Interviewer: The target is human proteasome assembly chaperone 3: MEDTPLVISKQKTEVVCGVPTQVVCTAFSSHILVVVTQFGKMGTLVSLEPSSVASDVSKPVLTTKVLLGQDEPLIHVFAKNLVAFVSQEAGNRAVLLAVAVKDKSMEGLKALREVIRVCQVW

The starting binder is an antibody Fv: VH: QVQLVQSGAEVKKPGSSVKVSCKASGYTFTKYYMNWVRQAPGQGLEYLGIISNSQNSPNYNEKFKGRVTITADKSTSTAYMELSSLRSEDTAVYYCARTPYDGDYYYFLIDVWGQGTMVTVSS VL: DVVMTQSPLSLPVTLGQPASISCRSSQSLDDDFFEYVFYWFQQRPGQSPRRLIYQVSNLDSGVPDRFSGSGSGTDFTLKISRVEAEDVGVYYCMQDLMLQFTFGQGTKLEIK

Folding the sequences together gives this model.
Amino acid sequence: MEDTPLVISKQKTEVVCGVPTQVVCTAFSSHILVVVTQFGKMGTLVSLEPSSVASDVSKPVLTTKVLLGQDEPLIHVFAKNLVAFVSQEAGNRAVLLAVAVKDKSMEGLKALREVIRVCQVW
Amino acid sequence: QVQLVQSGAEVKKPGSSVKVSCKASGYTFTKYYMNWVRQAPGQGLEYLGIISNSQNSPNYNEKFKGRVTITADKSTSTAYMELSSLRSEDTAVYYCARTPYDGDYYYFLIDVWGQGTMVTVSS
Amino acid sequence: DVVMTQSPLSLPVTLGQPASISCRSSQSLDDDFFEYVFYWFQQRPGQSPRRLIYQVSNLDSGVPDRFSGSGSGTDFTLKISRVEAEDVGVYYCMQDLMLQFTFGQGTKLEIK
């Protein structure tokens, strides 16, 4: 019988660019789950996995896939910019992101990254 | 053979609109994104936007403030770019260019370009 | 809007000599850990542009190793260790933060 790993979770609610925003981060053995939600919406579920981690690549490339929700170009770019640091700091663990954010500006992105950092579980 | 064939050159007056087509062949249209880029004579490159061909879901360069409309017609494997309220500075060669959809989202990993469509805006 | 400024705009180089092209962005491209949304493109005379380098320093497939990229923050550099005749063309830097792509003005590399 294998042991069930401990699940560590943190959450924070902040006003981000005028919008009440809830962030939840949960650490699993193989993944970091990040939830960023506004107005109680589930949003889009995106998987981010490191790829091209071979020794001759100076920076790993993250591969993004939309698991649930509308697959549009901006969601891939937003997801990568929002949580790439999580994967990097967590030893290149995969990230599962549930995101429901309307304002995908760089200002909003930077503010959301700070809230995610408050919720660090890696 | 993979091809992107664009509609022919156009001459337009300021304030009018232009719609450039980009017909894809030789591959599965819905497995790729389509980019639109322009190049004014003697100038550098300028990005207009990208579309998910499968979902007909565009994203635009904010600089164009609702002047650009990008669409995709799956039934004809054709992408369209429409630019409205034309100005003389919109005179350029307009290119379509595809990017693979399948999990690597570097949107300028472009492997095939259209031949270009010259749009001239003059009064 | 992120402005990309290249220098020089014209670069005459003797065959076999090194070449260096600089690109400066109007705002930092490496804020926090997801950084380096920065590319180099080459446009040979009469051809469509092609990507040379992605994520600042990674050479694209089929690009000779005499090309290299470096930089961080606002300052980026493309180097050619030994210019060959086939390297003639216009070189563009580009950033793609949040799909708001902007290109530099281009640097015309010529053999002198």

Where do they meet?

Designer: Mostly along a helical stretch of the target, from Pro73 to Phe85, with acidic Asp71 and Glu72 just before it and Met106 nearby. Binder residues are marked HC or LC, for heavy or light chain, and unmarked residues are the target's. Numbering is sequential along each chain. All structures and binding effects here are computed predictions, not measurements.

Interviewer: In the first trial, does binding get worse or better with tyrosine in place of HC Ile50?

Designer: Most likely neither, by prediction. The isoleucine rests against Pro73, while the tyrosine cannot be placed reliably. The starting sequence remains our working design.

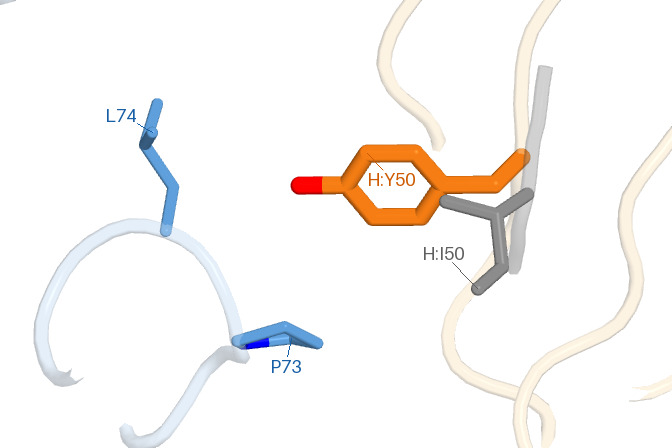
Tyrosine in place of HC Ile50 near Pro73 and Leu74, with the old side chain gray, the new orange and target residues blue. Each close-up shows one of several predicted models, with close polar atoms joined by dashes; some don't hold up in repeat predictions, and the text doesn't count them.

Interviewer: Could lysine in place of HC Tyr101, with aspartate in place of LC Met98, give a tighter hold?

Designer: No, a looser hold is predicted, so both are dropped. The tyrosine hydrogen-bonds to Asp71, and the methionine lies against Val77, Phe78 and Asn81. The new arrangement is uncertain. A charge may suit that largely nonpolar patch poorly, but either substitution could be responsible.

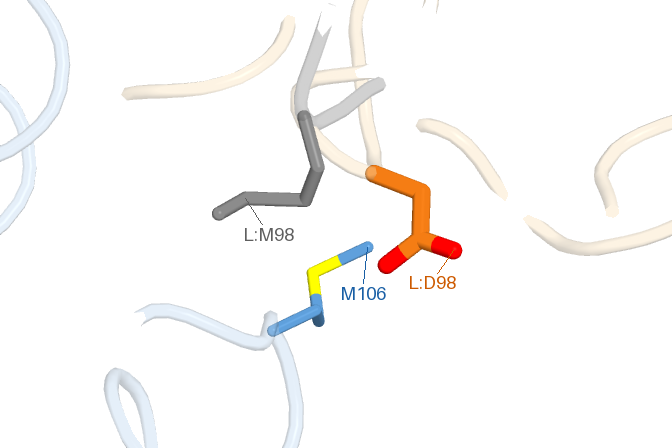
Aspartate in place of LC Met98, with Met106.

Interviewer: What's the binding outcome of aspartate in place of LC Tyr36?

Designer: No meaningful predicted shift, so the tyrosine stays. It has no consistent target contact to lose, and the aspartate's placement is unclear.

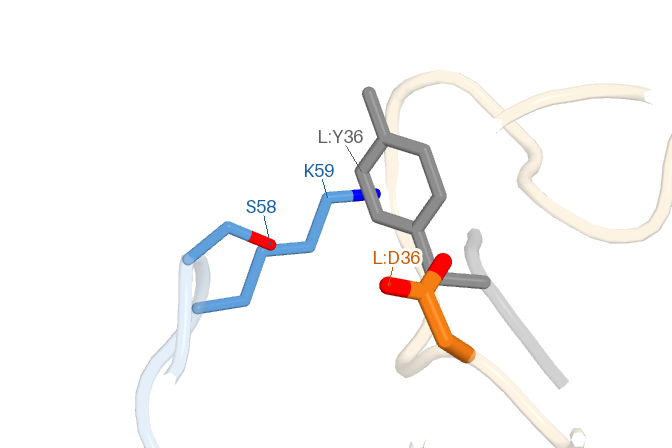
Aspartate in place of LC Tyr36, with Ser58 and Lys59.

Interviewer: How would binding shift with that same aspartate plus isoleucine in place of HC Tyr101?

Designer: It is expected to weaken, and neither is kept. Isoleucine cannot make the tyrosine's hydrogen bond to Asp71. Since the aspartate alone changes little, losing HC Tyr101 is the likelier cause, though no dependable structure shows why.

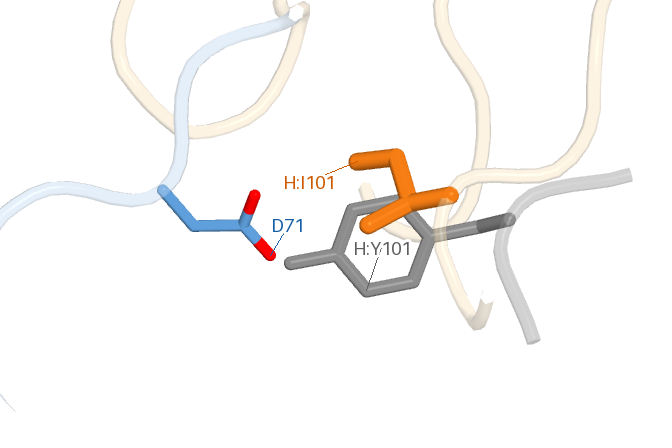
Isoleucine in place of HC Tyr101, with Asp71.

Interviewer: Does leucine in place of LC Phe33, with lysine in place of LC Asn58, lose or gain affinity?

Designer: Neither, as modelled. The phenylalanine touches Phe85, whereas the leucine meets Lys110 and Arg113, its backbone hydrogen-bonding to the latter. The lysine reaches Val53 as the binder shifts, and LC Leu99 leaves Leu74. This looks like an even trade, and the working design stands.

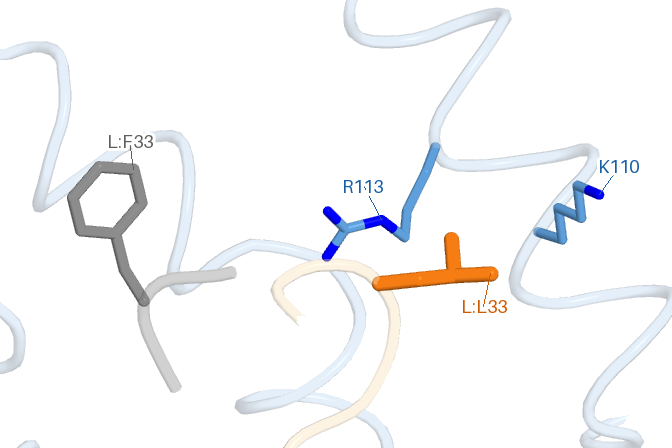
Leucine in place of LC Phe33, with Lys110 and Arg113.

Interviewer: Is binding worse or better with only lysine in place of LC Asn58?

Designer: Most likely neither, the prediction says, so it is set aside. The asparagine grazes Val57, and the lysine finds no lasting partner, although the binder again shifts.

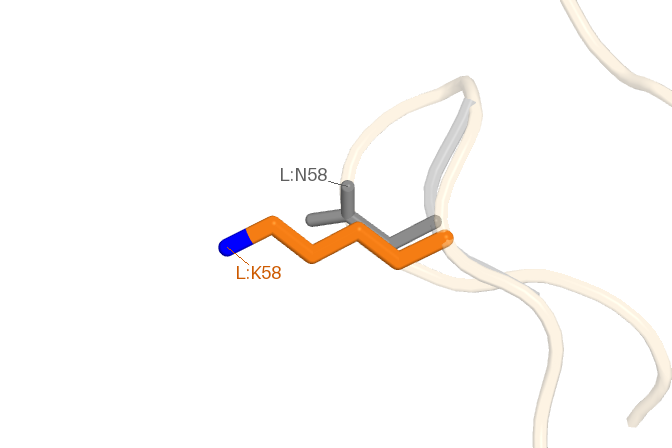
Lysine in place of LC Asn58, with no target residue close enough to draw.

Interviewer: Could asparagine in place of HC Tyr106 tighten the hold?

Designer: Yes, a slightly tighter hold is predicted, and it joins the working design. The tyrosine leans on Val61, while the smaller asparagine only skims Val61, Leu62 and Lys80. LC Met98 also loses Asn81, so the contacts don't explain the gain.

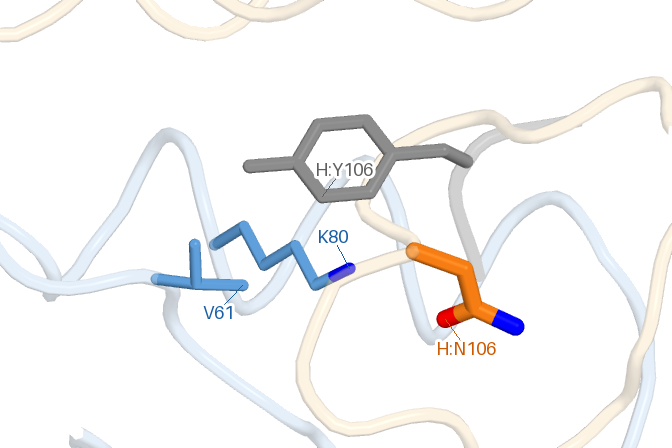
Asparagine in place of HC Tyr106, with Val61 and Lys80.

Interviewer: What's the outcome of tryptophan in place of HC Tyr33?

Designer: A large predicted improvement, which is carried forward. The tyrosine touches Pro73 and hydrogen-bonds to His76. Tryptophan spreads across Pro73, His76 and Val77, so its broader ring plausibly covers this helical surface better. HC Ser57 gains a hydrogen bond to the Asp71 backbone, and HC Asn59 bonds to Glu72 and the Leu74 backbone, although HC Tyr101 loses its bond to Asp71.

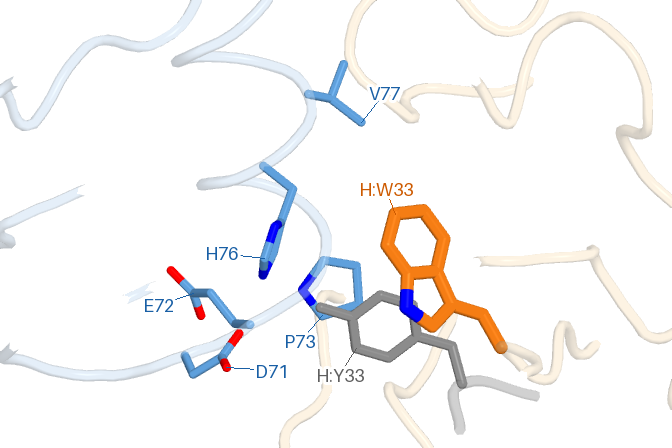
Tryptophan in place of HC Tyr33, with Pro73, His76 and Val77.

Interviewer: How would binding shift with glutamate in place of HC Ser57?

Designer: By prediction, it would probably not shift, so the serine stays. Glutamate keeps contact with Glu72 but swaps the hydrogen bond to the Asp71 backbone for one to Gln70. HC Tyr101 gains bonding to Thr64, while HC Trp33 loses Val77.

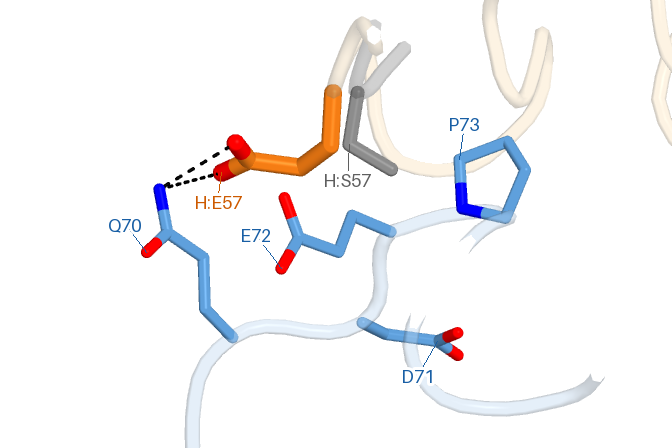
Glutamate in place of HC Ser57, with Gln70, Asp71 and Glu72.

Interviewer: Does asparagine in place of HC Ser52 lose or gain affinity?

Designer: Neither gain nor loss is computed, and it isn't adopted. Both residues touch Pro73, and asparagine adds hydrogen bonds to Asp71. Losses elsewhere may offset those, including HC Trp33's contact with Val77 and HC Tyr101's bond to His76.

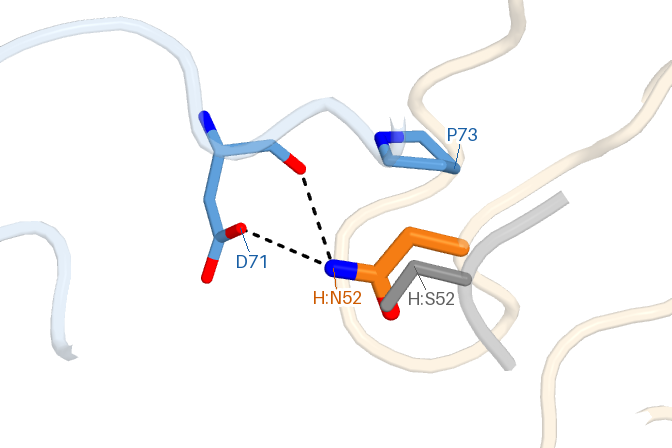
Asparagine in place of HC Ser52, with Asp71 and Pro73.

Interviewer: Is binding worse or better with lysine in place of HC Gln55 and leucine in place of LC Met98?

Designer: Better, the prediction suggests, and both enter the working design. Where glutamine simply touches Asp71, the positively charged lysine adds a salt bridge. Leucine keeps the methionine's contacts with Val77, Phe78, Asn81 and Leu109, and adds Ser105 and Met106. Charge pairing and a snugger nonpolar fit could each help, but their contributions can't be separated.

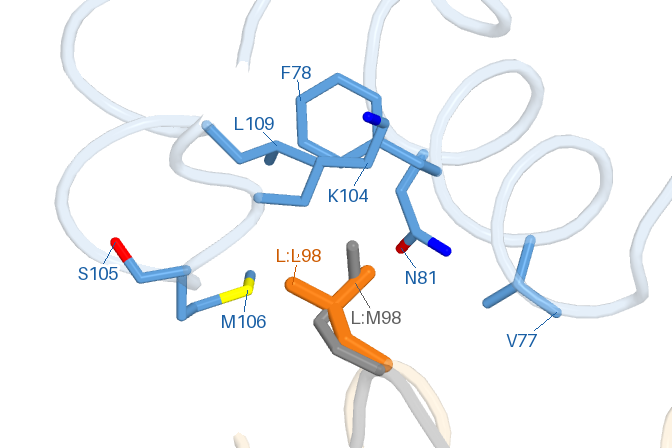
Leucine in place of LC Met98, with Val77, Phe78, Met106 and Leu109.

Interviewer: Could glutamate in place of HC Ser57, with proline in place of HC Asp104, tighten the hold?

Designer: No, the modelled hold stays similar, so neither is retained. Glutamate again trades the Asp71 backbone bond for one to Gln70. Proline meets Val53, where the aspartate has no regular partner, but the extra contact brings no evident benefit.

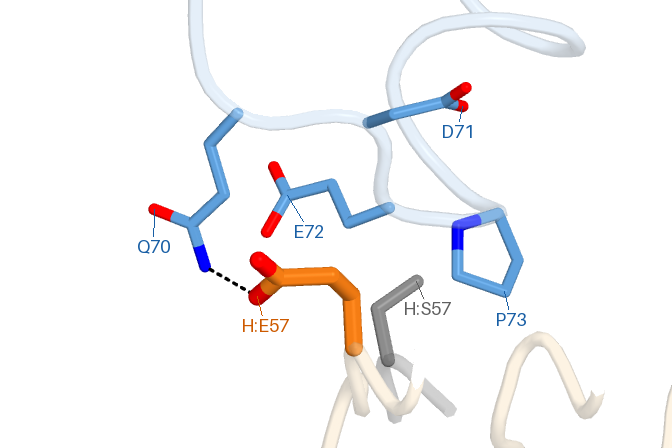
Glutamate in place of HC Ser57, with Gln70 through Pro73.

Interviewer: What's the outcome of methionine in place of HC Trp33 and phenylalanine in place of HC Asn106?

Designer: A large reduction in predicted binding, so both are discarded. Methionine keeps Pro73 but gives up His76 and Val77. Phenylalanine settles against Val77, whereas the asparagine only brushes Val61. HC Ile50 and HC Ser52 also lose Pro73. Given tryptophan's earlier effect, removing its ring is a likely cause, though phenylalanine may contribute.

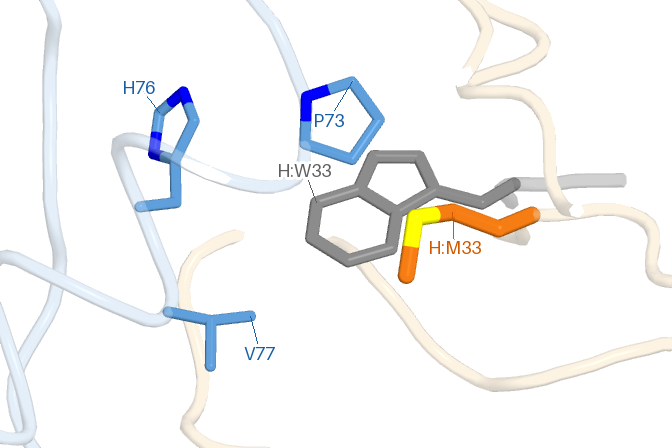
Methionine in place of HC Trp33, with Pro73, His76 and Val77.

Interviewer: How would binding shift if the current working design took only glutamate in place of HC Ser57?

Designer: It is expected to weaken slightly, so serine remains. Glutamate lies against Asp71 and Glu72 without serine's hydrogen bond, and LC Asp31 loses a salt bridge to Arg113. Crowding negative charges may carry a small cost, perhaps offset in the earlier trials by the Gln70 bond that is absent here.

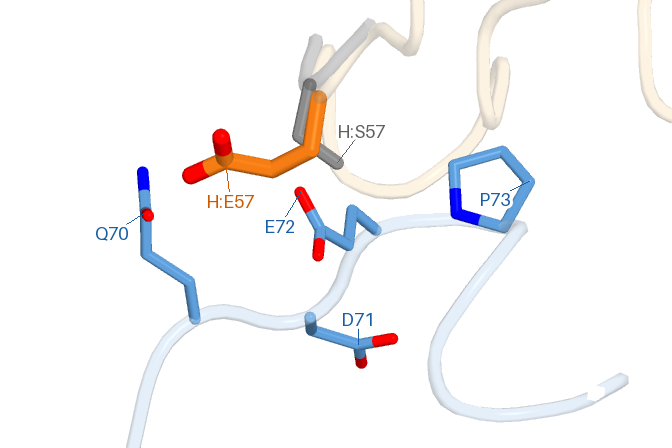
Glutamate in place of HC Ser57, with Asp71 and Glu72.

Interviewer: Does tryptophan in place of LC Leu98 lose or gain affinity?

Designer: Neither, as computed, so leucine is kept. Tryptophan retains the leucine's partners, adds Leu74 and hydrogen-bonds to the Lys104 backbone. But the binder shifts, costing HC Lys55 its salt bridge and HC Trp33 its Val77 contact, which may cancel the gains.

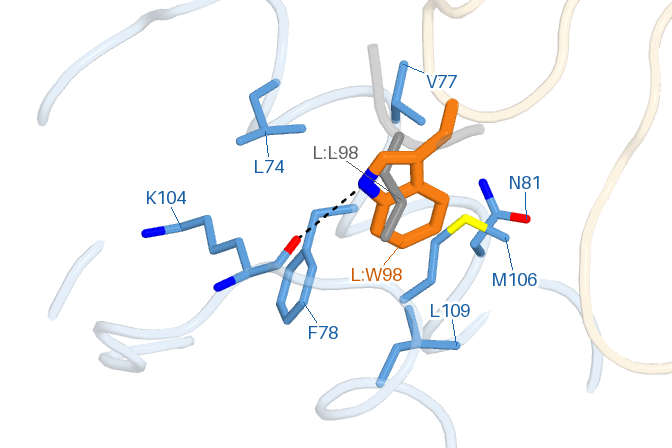
Tryptophan in place of LC Leu98, with Leu74, Phe78, Lys104 and Met106.

Interviewer: Does binding get worse or better with valine in place of HC Ile50?

Designer: Most likely neither, by prediction, and isoleucine stays. Both branched, nonpolar side chains reach Pro73, so the extra carbon seems to matter little.

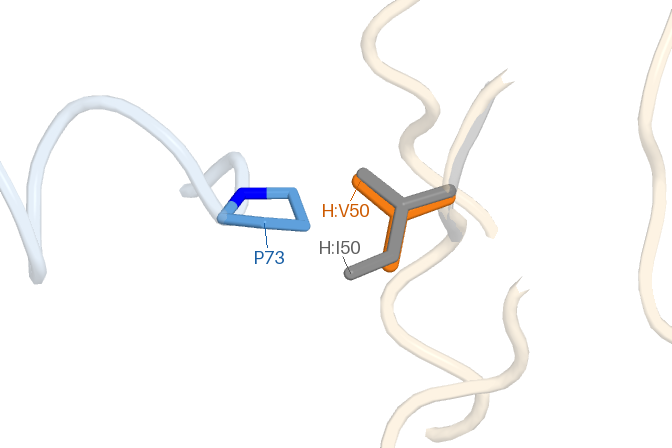
Valine in place of HC Ile50, with Pro73.

Interviewer: Which design comes out best overall?

Designer: The one carrying HC Trp33, HC Lys55, HC Asn106 and LC Leu98. It is predicted to bind far better than the start, with moderate confidence in the modelled interface.

Its sequence is: VH: QVQLVQSGAEVKKPGSSVKVSCKASGYTFTKYWMNWVRQAPGQGLEYLGIISNSKNSPNYNEKFKGRVTITADKSTSTAYMELSSLRSEDTAVYYCARTPYDGDYNYFLIDVWGQGTMVTVSS VL: DVVMTQSPLSLPVTLGQPASISCRSSQSLDDDFFEYVFYWFQQRPGQSPRRLIYQVSNLDSGVPDRFSGSGSGTDFTLKISRVEAEDVGVYYCMQDLLLQFTFGQGTKLEIK

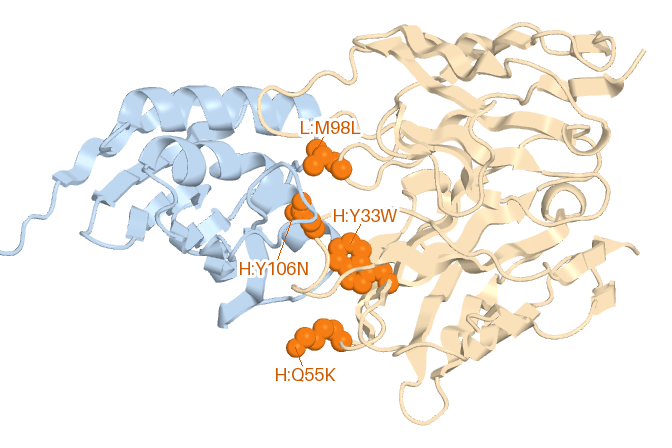
The whole final complex, with the target pale blue, the binder pale orange and side chains that differ from the start as orange spheres.

Interviewer: So what does this target want from a binder?

Designer: The predictions most clearly favor a broad aromatic ring at HC 33, with tryptophan covering Pro73, His76 and Val77. They also favor, as a pair, a positive charge at HC 55 facing Asp71 and leucine at LC 98 among Val77, Phe78, Met106 and Leu109. Asparagine has a slight edge over tyrosine at HC 106. Small, polar serine suits HC 57, tyrosine is worth keeping at HC 101, and HC 50 is tolerant.

They argue against glutamate at HC 57 beside the acidic loop, which is neutral at best. From paired substitutions, they also discourage methionine at HC 33, aspartate at LC 98, and lysine or isoleucine at HC 101. Extra contacts alone are a poor guide, especially when they displace those around Asp71, Pro73 and Val77.